Student: The surface this nanobody covers is a stretch of beta strands and adjoining loops on a bacterial gamma-butyrobetaine hydroxylase-like N-terminal domain-containing protein.

The target sequence is: MNEKAAIPREVTRANEHDIKIIWGDNHESVFIARELRLRCQCAQCVEEMTGRKLLDPSTVPLDVKPDEIKLVGRYAIQIWWSDGHSSGIFPFVFLRKLDAEMKKLESQKFEI

The starting nanobody is: EVQLVESGGGLVQPGRSLTLSCAASGFTLLILLMGWYRQAPGKQRELVAAIDLLGTDYADSVKGRFTISRDNAKNSIYLQMNSLRPEDTALYYCARPGGDPYDIENNVWGQGTQVTVSS

Folding the sequences together gives this model.
């Protein structure tokens, strides 16, 4: 992987709720806020040993959005969500991989 | 869209210091690649300093005297200018580079703030 491919140069709102990341290799990722929120990997959302999701999707508002985003070191962001959840840390490598997976799935849907 | 507003320019004597500020607004949550540029009368606009997640870069003419820094909570960057010289006189611009900071073609620019260093 190009060393800049998982290095963001800007994190913006794609709209009122959703998050856009512009990467150092000029790739752009758009994450639907609720889908990203549902993929939180913190100990409140995912059981550490099994990977079982503890987060009940029905407790996450349809209109959830990021209120604040802060850097964690040089490798991740922490998001304060509008539902009050803030313990989730999203590594840039995770976000870049998630974007690639979602785009692959979308491409497969439109080939039919 | 990103909007950039510079401040902190002025008239100062040689050897003194100034701090420039640039605030970003709009849909931006974090700007991680930013730069300061300057344009002296009759010259081309040139990179003074850039900052990203990997570090900082400086023009040779300002290295050791100027420091770029970032406050991510305020979506702001700063340029601390120490030991100012008459040749630092220029219109200073904050910018979000479109990619490589040395390739200014696709930059988003502020309106600029004037720095004048004169006895």
């Amino acid at each position: 992987m190009n060393e800049k491919a998982a290095i963001p140069r800007e994190v913006t709102r794609a709209n009122e709720h959703d998050i856009k990341i512009i990467w150092g290799d000029n790739h752009e990722s758009v994450f639907i806020a609720r889908e990203l929120r549902l993929r939180c990997q913190c100990a409140q959302c995912v059981e550490e040993m099994t990977g079982r999701k503890l987060l009940d999707p029905s407790t996450v508002p349809l209109d959830v959005k990021p209120d604040e985003i802060k850097l964690v070191g040089r490798y991740a962001i922490q998001i304060w969500w509008s539902d009050g959840h803030s313990s989730g840390i999203f590594p840039f490598v995770f976000l870049r991989k998630l974007d690639a997976e979602m785009k692959k799935l979308e491409s497969q849907k439109f080939e039919i | 869209e990103v909007q950039l507003v510079e401040s902190g320019g002025g008239l100062v004597q040689p050897g003194r210091s100034l701090t420039l500020s640039c605030a970003a607004s709009g849909f931006t949550l974090l700007i991680l690649l930013m730069g300061w540029y300057r344009q002296a009368p009759g010259k081309q606009r040139e990179l003074v300093a850039a900052i990203d997640l990997l570090g900082t870069d400086y023009a040779d003419s300002v290295k050791g005297r100027f420091t770029i820094s970032r406050d991510n909570a305020k979506n702001s960057i700063y340029l601390q200018m120490n030991s100012l010289r008459p040749e630092d006189t220029a219109l200073y611009y904050c910018a979000r580079p479109g990619g490589d900071p040395y390739d200014i073609e696709n930059n988003v620019w502020g309106q600029g703030t004037q720095v004048t260093v004169s006895s």

How do they meet?

Tutor: All structures and binding outcomes here are computed, not measured. Numbering is sequential along each chain, with no antibody scheme. The binder's CDR1 loop pairs its backbone with target Arg9, Val11 and Arg13. CDR2 covers a hydrophobic patch, while CDR3 meets target Arg9 and Glu10. Each design is compared with the parent, meaning the best so far.

Student: Is binding preserved with G98Y in CDR3?

Tutor: Yes, it is predicted to be essentially preserved. Binder Gly98 hydrogen-bonds to target Arg9 through its backbone, whereas tyrosine only grazes it, and binder Leu30 loses contact with target Leu71. These losses seem affordable here, but the parent stays.

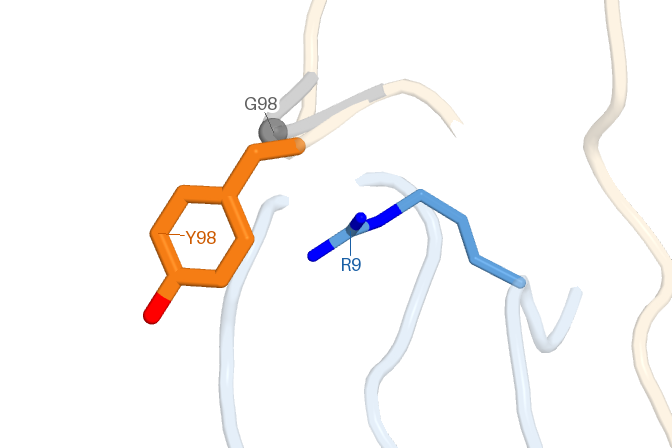
G98Y beside target Arg9, with the old side chain gray, the new one orange and target residues blue. The close-ups each come from a single predicted structure, whose polar contacts are dashed; only those that persist from model to model count as bonds in the text.

Student: Explain what F27W in CDR1 does to binding.

Tutor: It leaves predicted binding about unchanged. Tryptophan keeps phenylalanine's contacts with target Arg13, adds a backbone hydrogen bond to target Thr12 and reaches target Asn15 and Glu16. CDR2 also picks up target Arg74. The extra contact brings no clear benefit, so the swap is dropped.

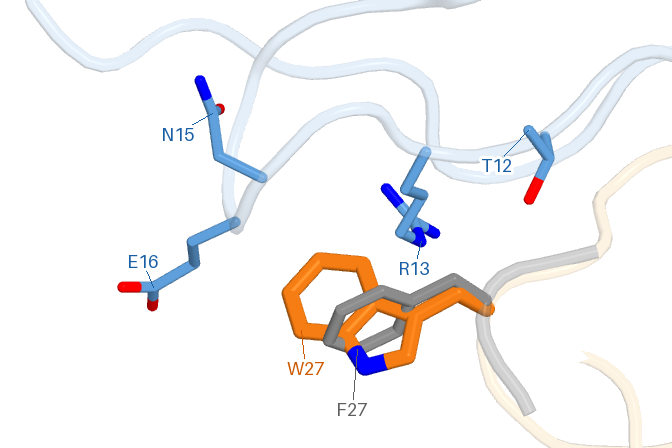
F27W with target Thr12, Arg13, Asn15 and Glu16.

Student: Does F27M+I31L+L33D make the binder stick better?

Tutor: Yes, it improves predicted binding and becomes the parent. In CDR1, Met27 keeps the contacts with target Arg13 and adds target Asn15, while Leu31 has no lasting contact where isoleucine had only faint ones. Asp33 retains leucine's backbone pairing and packing with target Arg9 and adds a salt bridge to it. Elsewhere, binder Leu53 gains target Arg74, and binder Thr28 loses its hydrogen bond to target Glu10. The swaps come together, so none can take the credit alone.

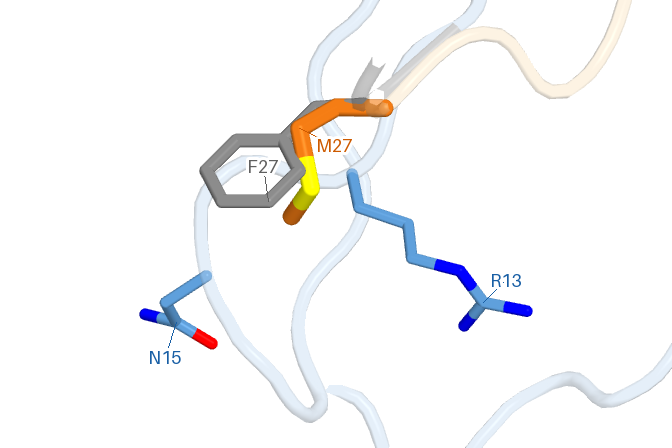
F27M with target Arg13 and Asn15.

Student: Does L32N reduce affinity?

Tutor: Yes, predicted affinity falls sharply. Binder Leu32, in CDR1, rests against target Pro8, Arg9 and Leu71, and asparagine yields no reliable bound arrangement. A polar amide is probably a poor substitute in this largely nonpolar spot.

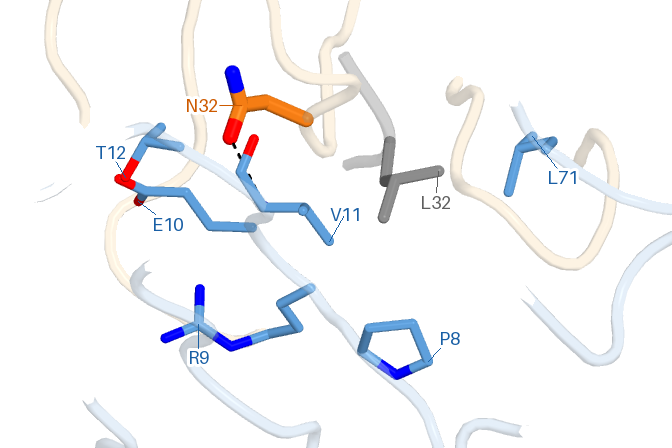
L32N with target Pro8, Arg9 and Leu71 among the surrounding residues.

Student: Assess whether P97R in CDR3 is likely to gain or lose affinity.

Tutor: Likely neither; predicted affinity holds, and the parent stays. Proline and arginine both hydrogen-bond to target Arg9 through the backbone, and the new side chain finds no partner.

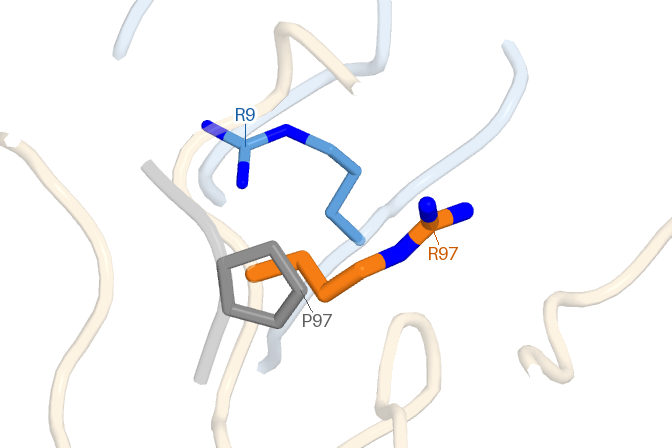
P97R beside target Arg9.

Student: If M27Q were made, would the binder lose grip?

Tutor: No, its modelled grip stays about the same. Glutamine keeps the contacts with target Arg13, trading packing against target Asn15 for a backbone hydrogen bond to target Thr12. Binder Thr28 regains its bond to target Glu10. This position seems tolerant, perhaps because its backbone pairing survives each swap. The parent keeps methionine.

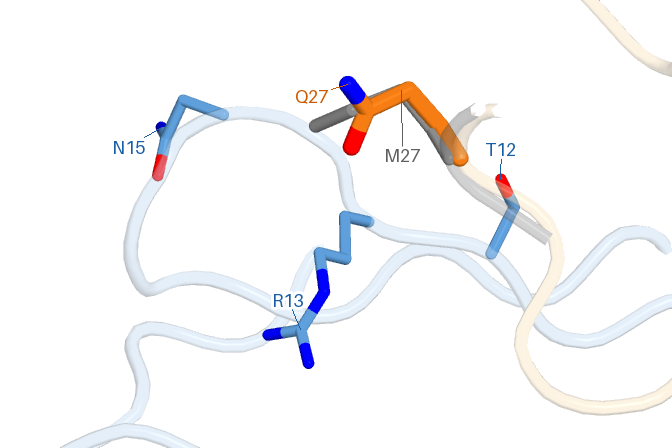
M27Q with target Thr12, Arg13 and Asn15.

Student: Is binding preserved with D33F?

Tutor: Yes, essentially preserved in the prediction. Phenylalanine keeps the backbone pairing and packing with target Arg9 but gives up the salt bridge. That arginine also loses its bond to binder Pro97 and its closeness to the like-charged binder Arg96. The salt bridge thus appears dispensable, though aspartate stays in the parent.

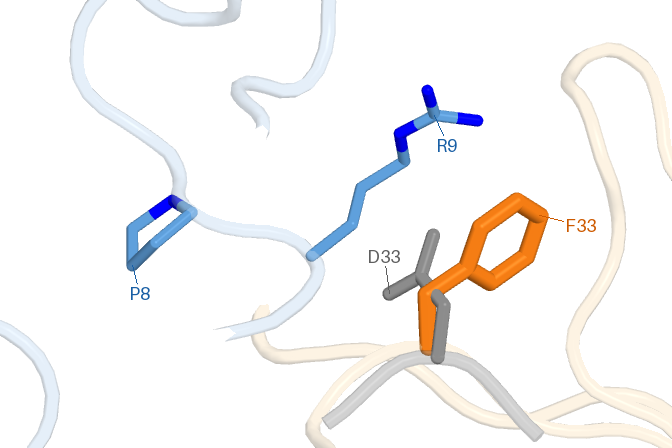
D33F with target Pro8 and Arg9.

Student: What does L32Y do to binding?

Tutor: It severely impairs predicted binding. Leucine's fit against target Pro8, Arg9 and Leu71 gives way to a complex that cannot be placed with confidence. Tyrosine's bulk or its hydroxyl could be responsible.

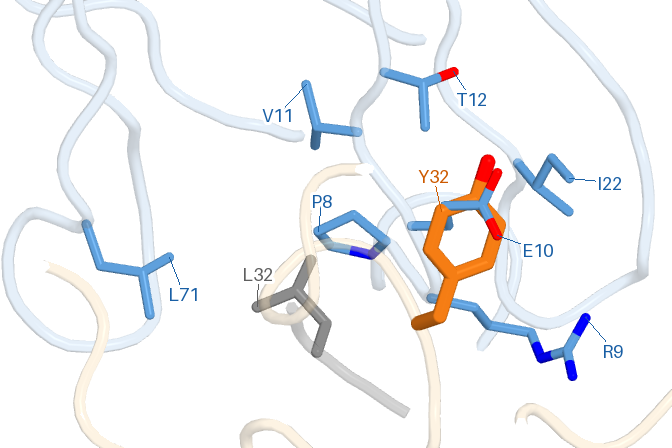
L32Y laid onto the parent's pose, near target Pro8, Arg9, Ile22 and Leu71.

Student: Does L32F make the binder stick better?

Tutor: No, it makes predicted binding far worse, again with no dependable pose. Phenylalanine lacks the hydroxyl and still cannot replace leucine, so being hydrophobic is not enough. Together with asparagine and tyrosine, it suggests that this site needs both leucine's shape and its nonpolar character.

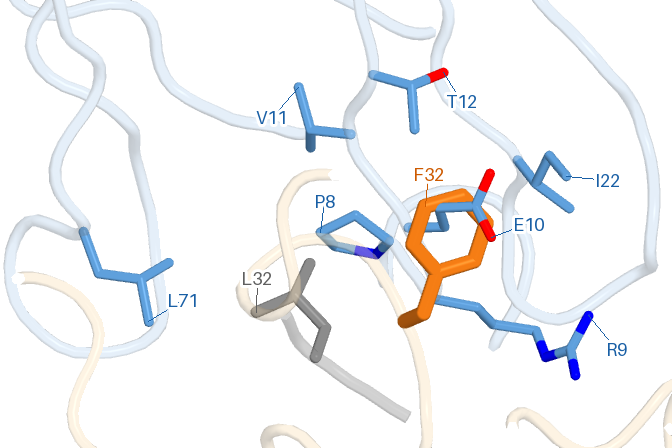
L32F laid onto the parent's pose, near target Pro8, Arg9, Ile22 and Leu71.

Student: Does D33P reduce affinity?

Tutor: Yes, computed affinity drops steeply, and no convincing complex emerges. Leucine, aspartate and phenylalanine at this binder position all pair with the backbone of target Arg9. Proline has no amide hydrogen to donate and restricts the backbone's shape, which probably disrupts that pairing.

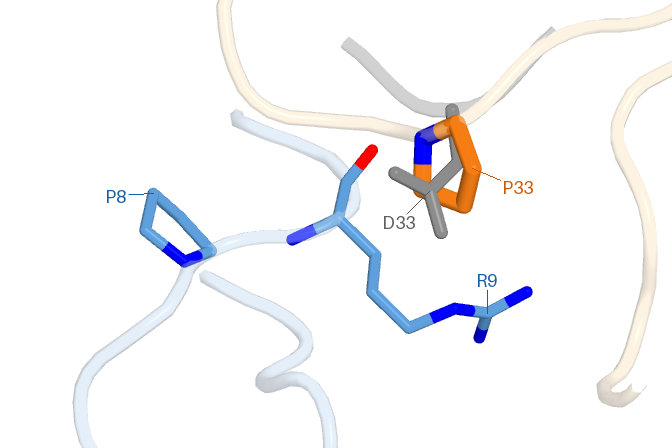
D33P laid onto the parent's pose, with target Pro8 and Arg9.

Student: Is L53N in CDR2 likely to gain or lose affinity?

Tutor: It is predicted to lose affinity. Binder Leu53 lies against target Ile7, Pro8, Leu71, Arg74 and Phe92. Asparagine touches only the arginine, hydrogen-bonding to its backbone. That bond apparently cannot repay the loss of the hydrophobic patch.

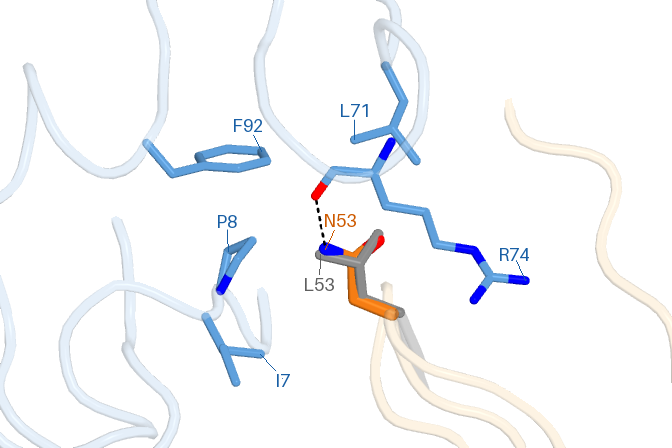
L53N with target Ile7, Pro8, Leu71, Arg74 and Phe92.

Student: If P97D were made, would the binder lose grip?

Tutor: Yes, its grip is expected to loosen. An acid near target Arg9 sounds attractive, but aspartate hardly reaches it, and proline's backbone hydrogen bond disappears. Binder Asp33 also loses its salt bridge, and binder Leu30 leaves target Ile69, although binder Thr28 gains target Thr12. The swap may unsettle the arrangement around the arginine.

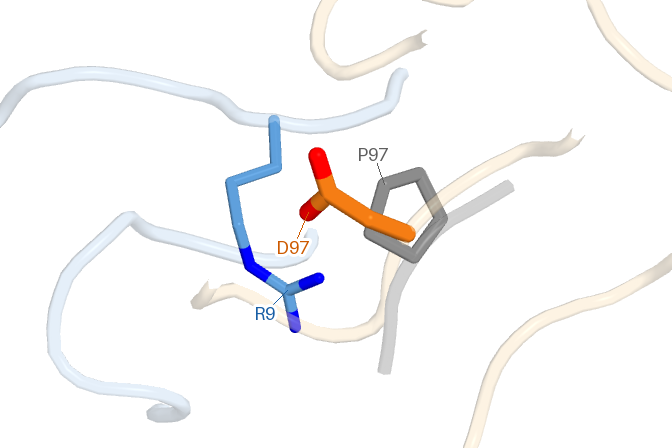
P97D beside target Arg9.

Student: Is binding preserved with L29Y in CDR1?

Tutor: Preserved and improved, by prediction, so this design becomes the parent. Tyrosine keeps leucine's backbone pairing with target Val11 and its packing against target Val11, Thr12, Arg13 and Ile69. It also reaches target Pro66, touching it and hydrogen-bonding to its backbone. The gain plausibly comes from a longer side chain that adds a polar anchor without sacrificing packing.

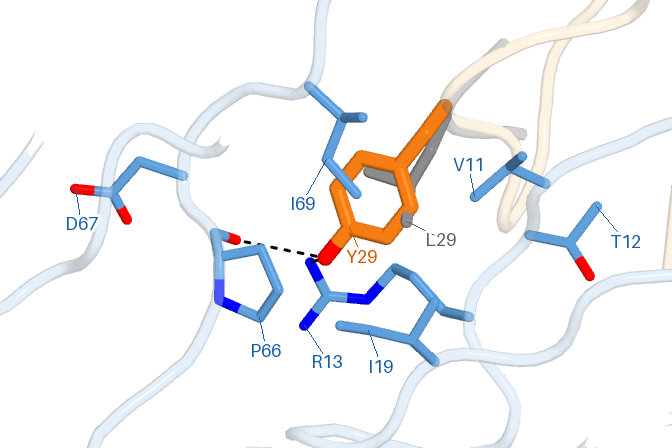
L29Y amid target residues including Val11, Thr12, Arg13, Pro66 and Ile69.

Student: Explain what G98V does to binding.

Tutor: It impairs modelled binding. In this parent, Gly98 only brushes target Arg9 and Asn26, while valine makes a backbone hydrogen bond to that arginine. The contacts don't explain the loss, and size alone is doubtful because tyrosine is tolerated in the starting design.

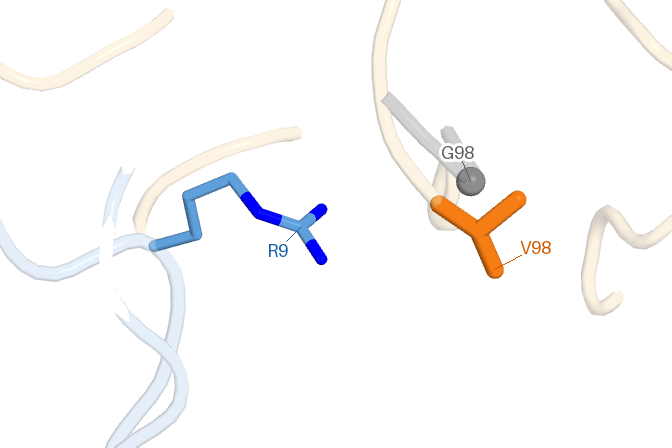
G98V beside target Arg9.

Student: Does R96E in CDR3 make the binder stick better?

Tutor: No, predicted binding is much worse, with no trustworthy pose. Binder Arg96 forms a salt bridge with target Glu10 despite lying near the positive target Arg9. Glutamate might suit that arginine, but it would replace attraction to the acid with repulsion, which probably matters more.

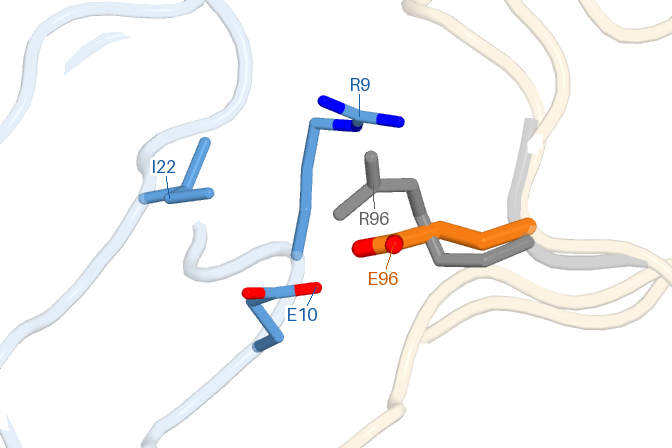
R96E laid onto the parent's pose, with target Arg9, Glu10 and Ile22.

Student: Does P97R reduce affinity now that the parent carries Tyr29?

Tutor: No, predicted affinity increases, and this design becomes the parent. Both residues make the same backbone hydrogen bond to target Arg9, so the contacts offer no explanation. The same swap is neutral in the Leu29 parent, suggesting that its effect depends on the surrounding sequence.

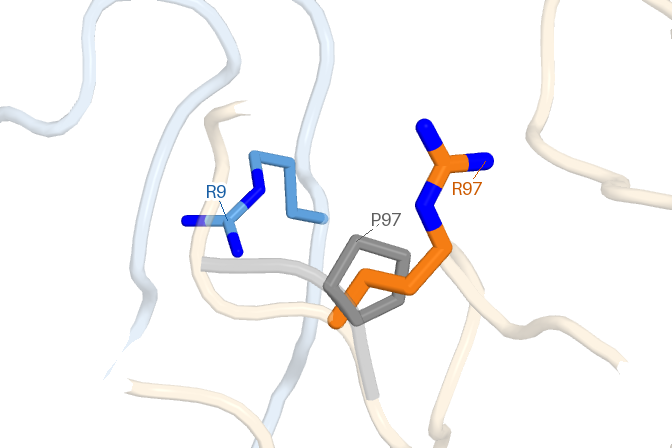
P97R with target Arg9.

Student: Assess whether L30V in CDR1 is likely to gain or lose affinity.

Tutor: It is expected to lose affinity. Valine preserves the backbone pairing with target Val11 but lacks leucine's contact with target Leu71. It is probably too short to fill that space.

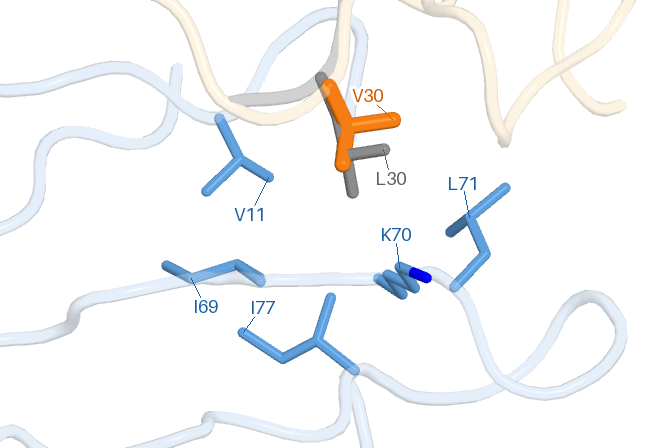
L30V with target Val11, Ile69, Lys70, Leu71 and Ile77.

Student: If R96K were made, would the binder lose grip?

Tutor: No, its predicted grip stays about level, and the parent keeps arginine. Lysine retains the salt bridge with target Glu10 and avoids the close approach to target Arg9, while binder Leu31 loses its packing against target Glu10. Set beside the glutamate design, this suggests that positive charge is what counts here.

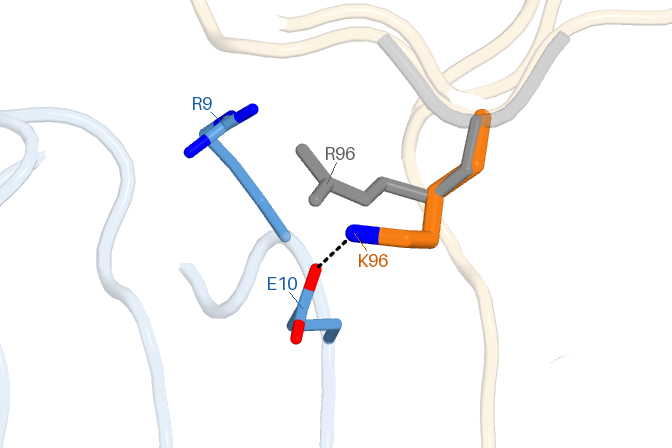
R96K with target Arg9 and Glu10.

Student: Is binding preserved with D33E?

Tutor: No, predicted binding is reduced. Glutamate makes the same backbone pairing, packing and salt bridge with target Arg9 as aspartate, so the contacts leave this unexplained. Length alone is an unlikely cause, since the larger phenylalanine is tolerated in an earlier parent.

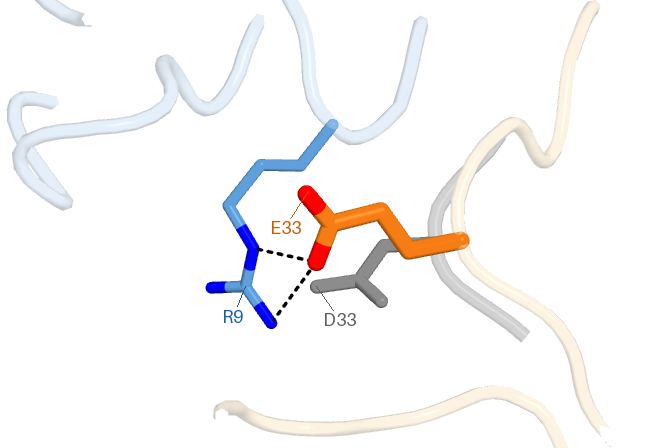
D33E beside target Arg9.

Student: Which design comes out best overall?

Tutor: The one carrying F27M+L29Y+I31L+L33D+P97R. It is predicted to bind far better than the start, with a confidently modelled interface.

Its sequence is: EVQLVESGGGLVQPGRSLTLSCAASGMTYLLLDMGWYRQAPGKQRELVAAIDLLGTDYADSVKGRFTISRDNAKNSIYLQMNSLRPEDTALYYCARRGGDPYDIENNVWGQGTQVTVSS

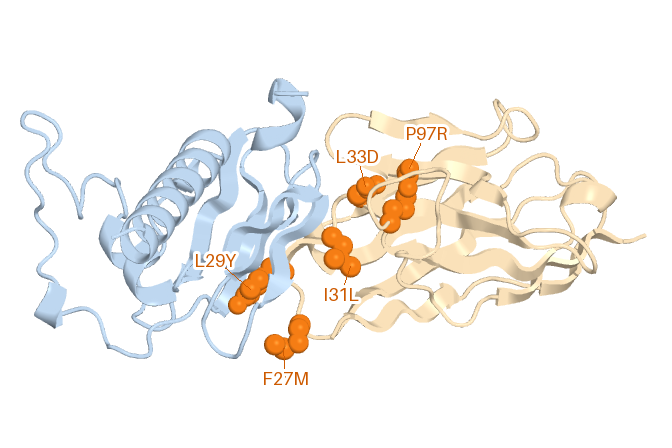
The whole final complex, with the target pale blue, the binder pale orange and side chains that differ from the start as orange spheres.

Student: So what does this target want from a binder?

Tutor: The predictions favor a CDR1 backbone paired with target Arg9, Val11 and Arg13, supported by well-fitted hydrophobic side chains. That means leucine at binder positions 30, 32 and 53, gathered around target Leu71. They also favor tyrosine at binder position 29, reaching target Pro66, and arginine or lysine at binder position 96, facing target Glu10.

Elsewhere on the binder, position 27 accepts varied side chains, position 33 does about as well with phenylalanine as with aspartate, and arginine at 97 helps in the Tyr29 parent.

The predictions weigh most heavily against asparagine or aromatic rings at binder position 32, proline at 33 and charge reversal at 96. They also disfavor valine at 30 or 98, glutamate at 33, asparagine at 53 and aspartate at 97.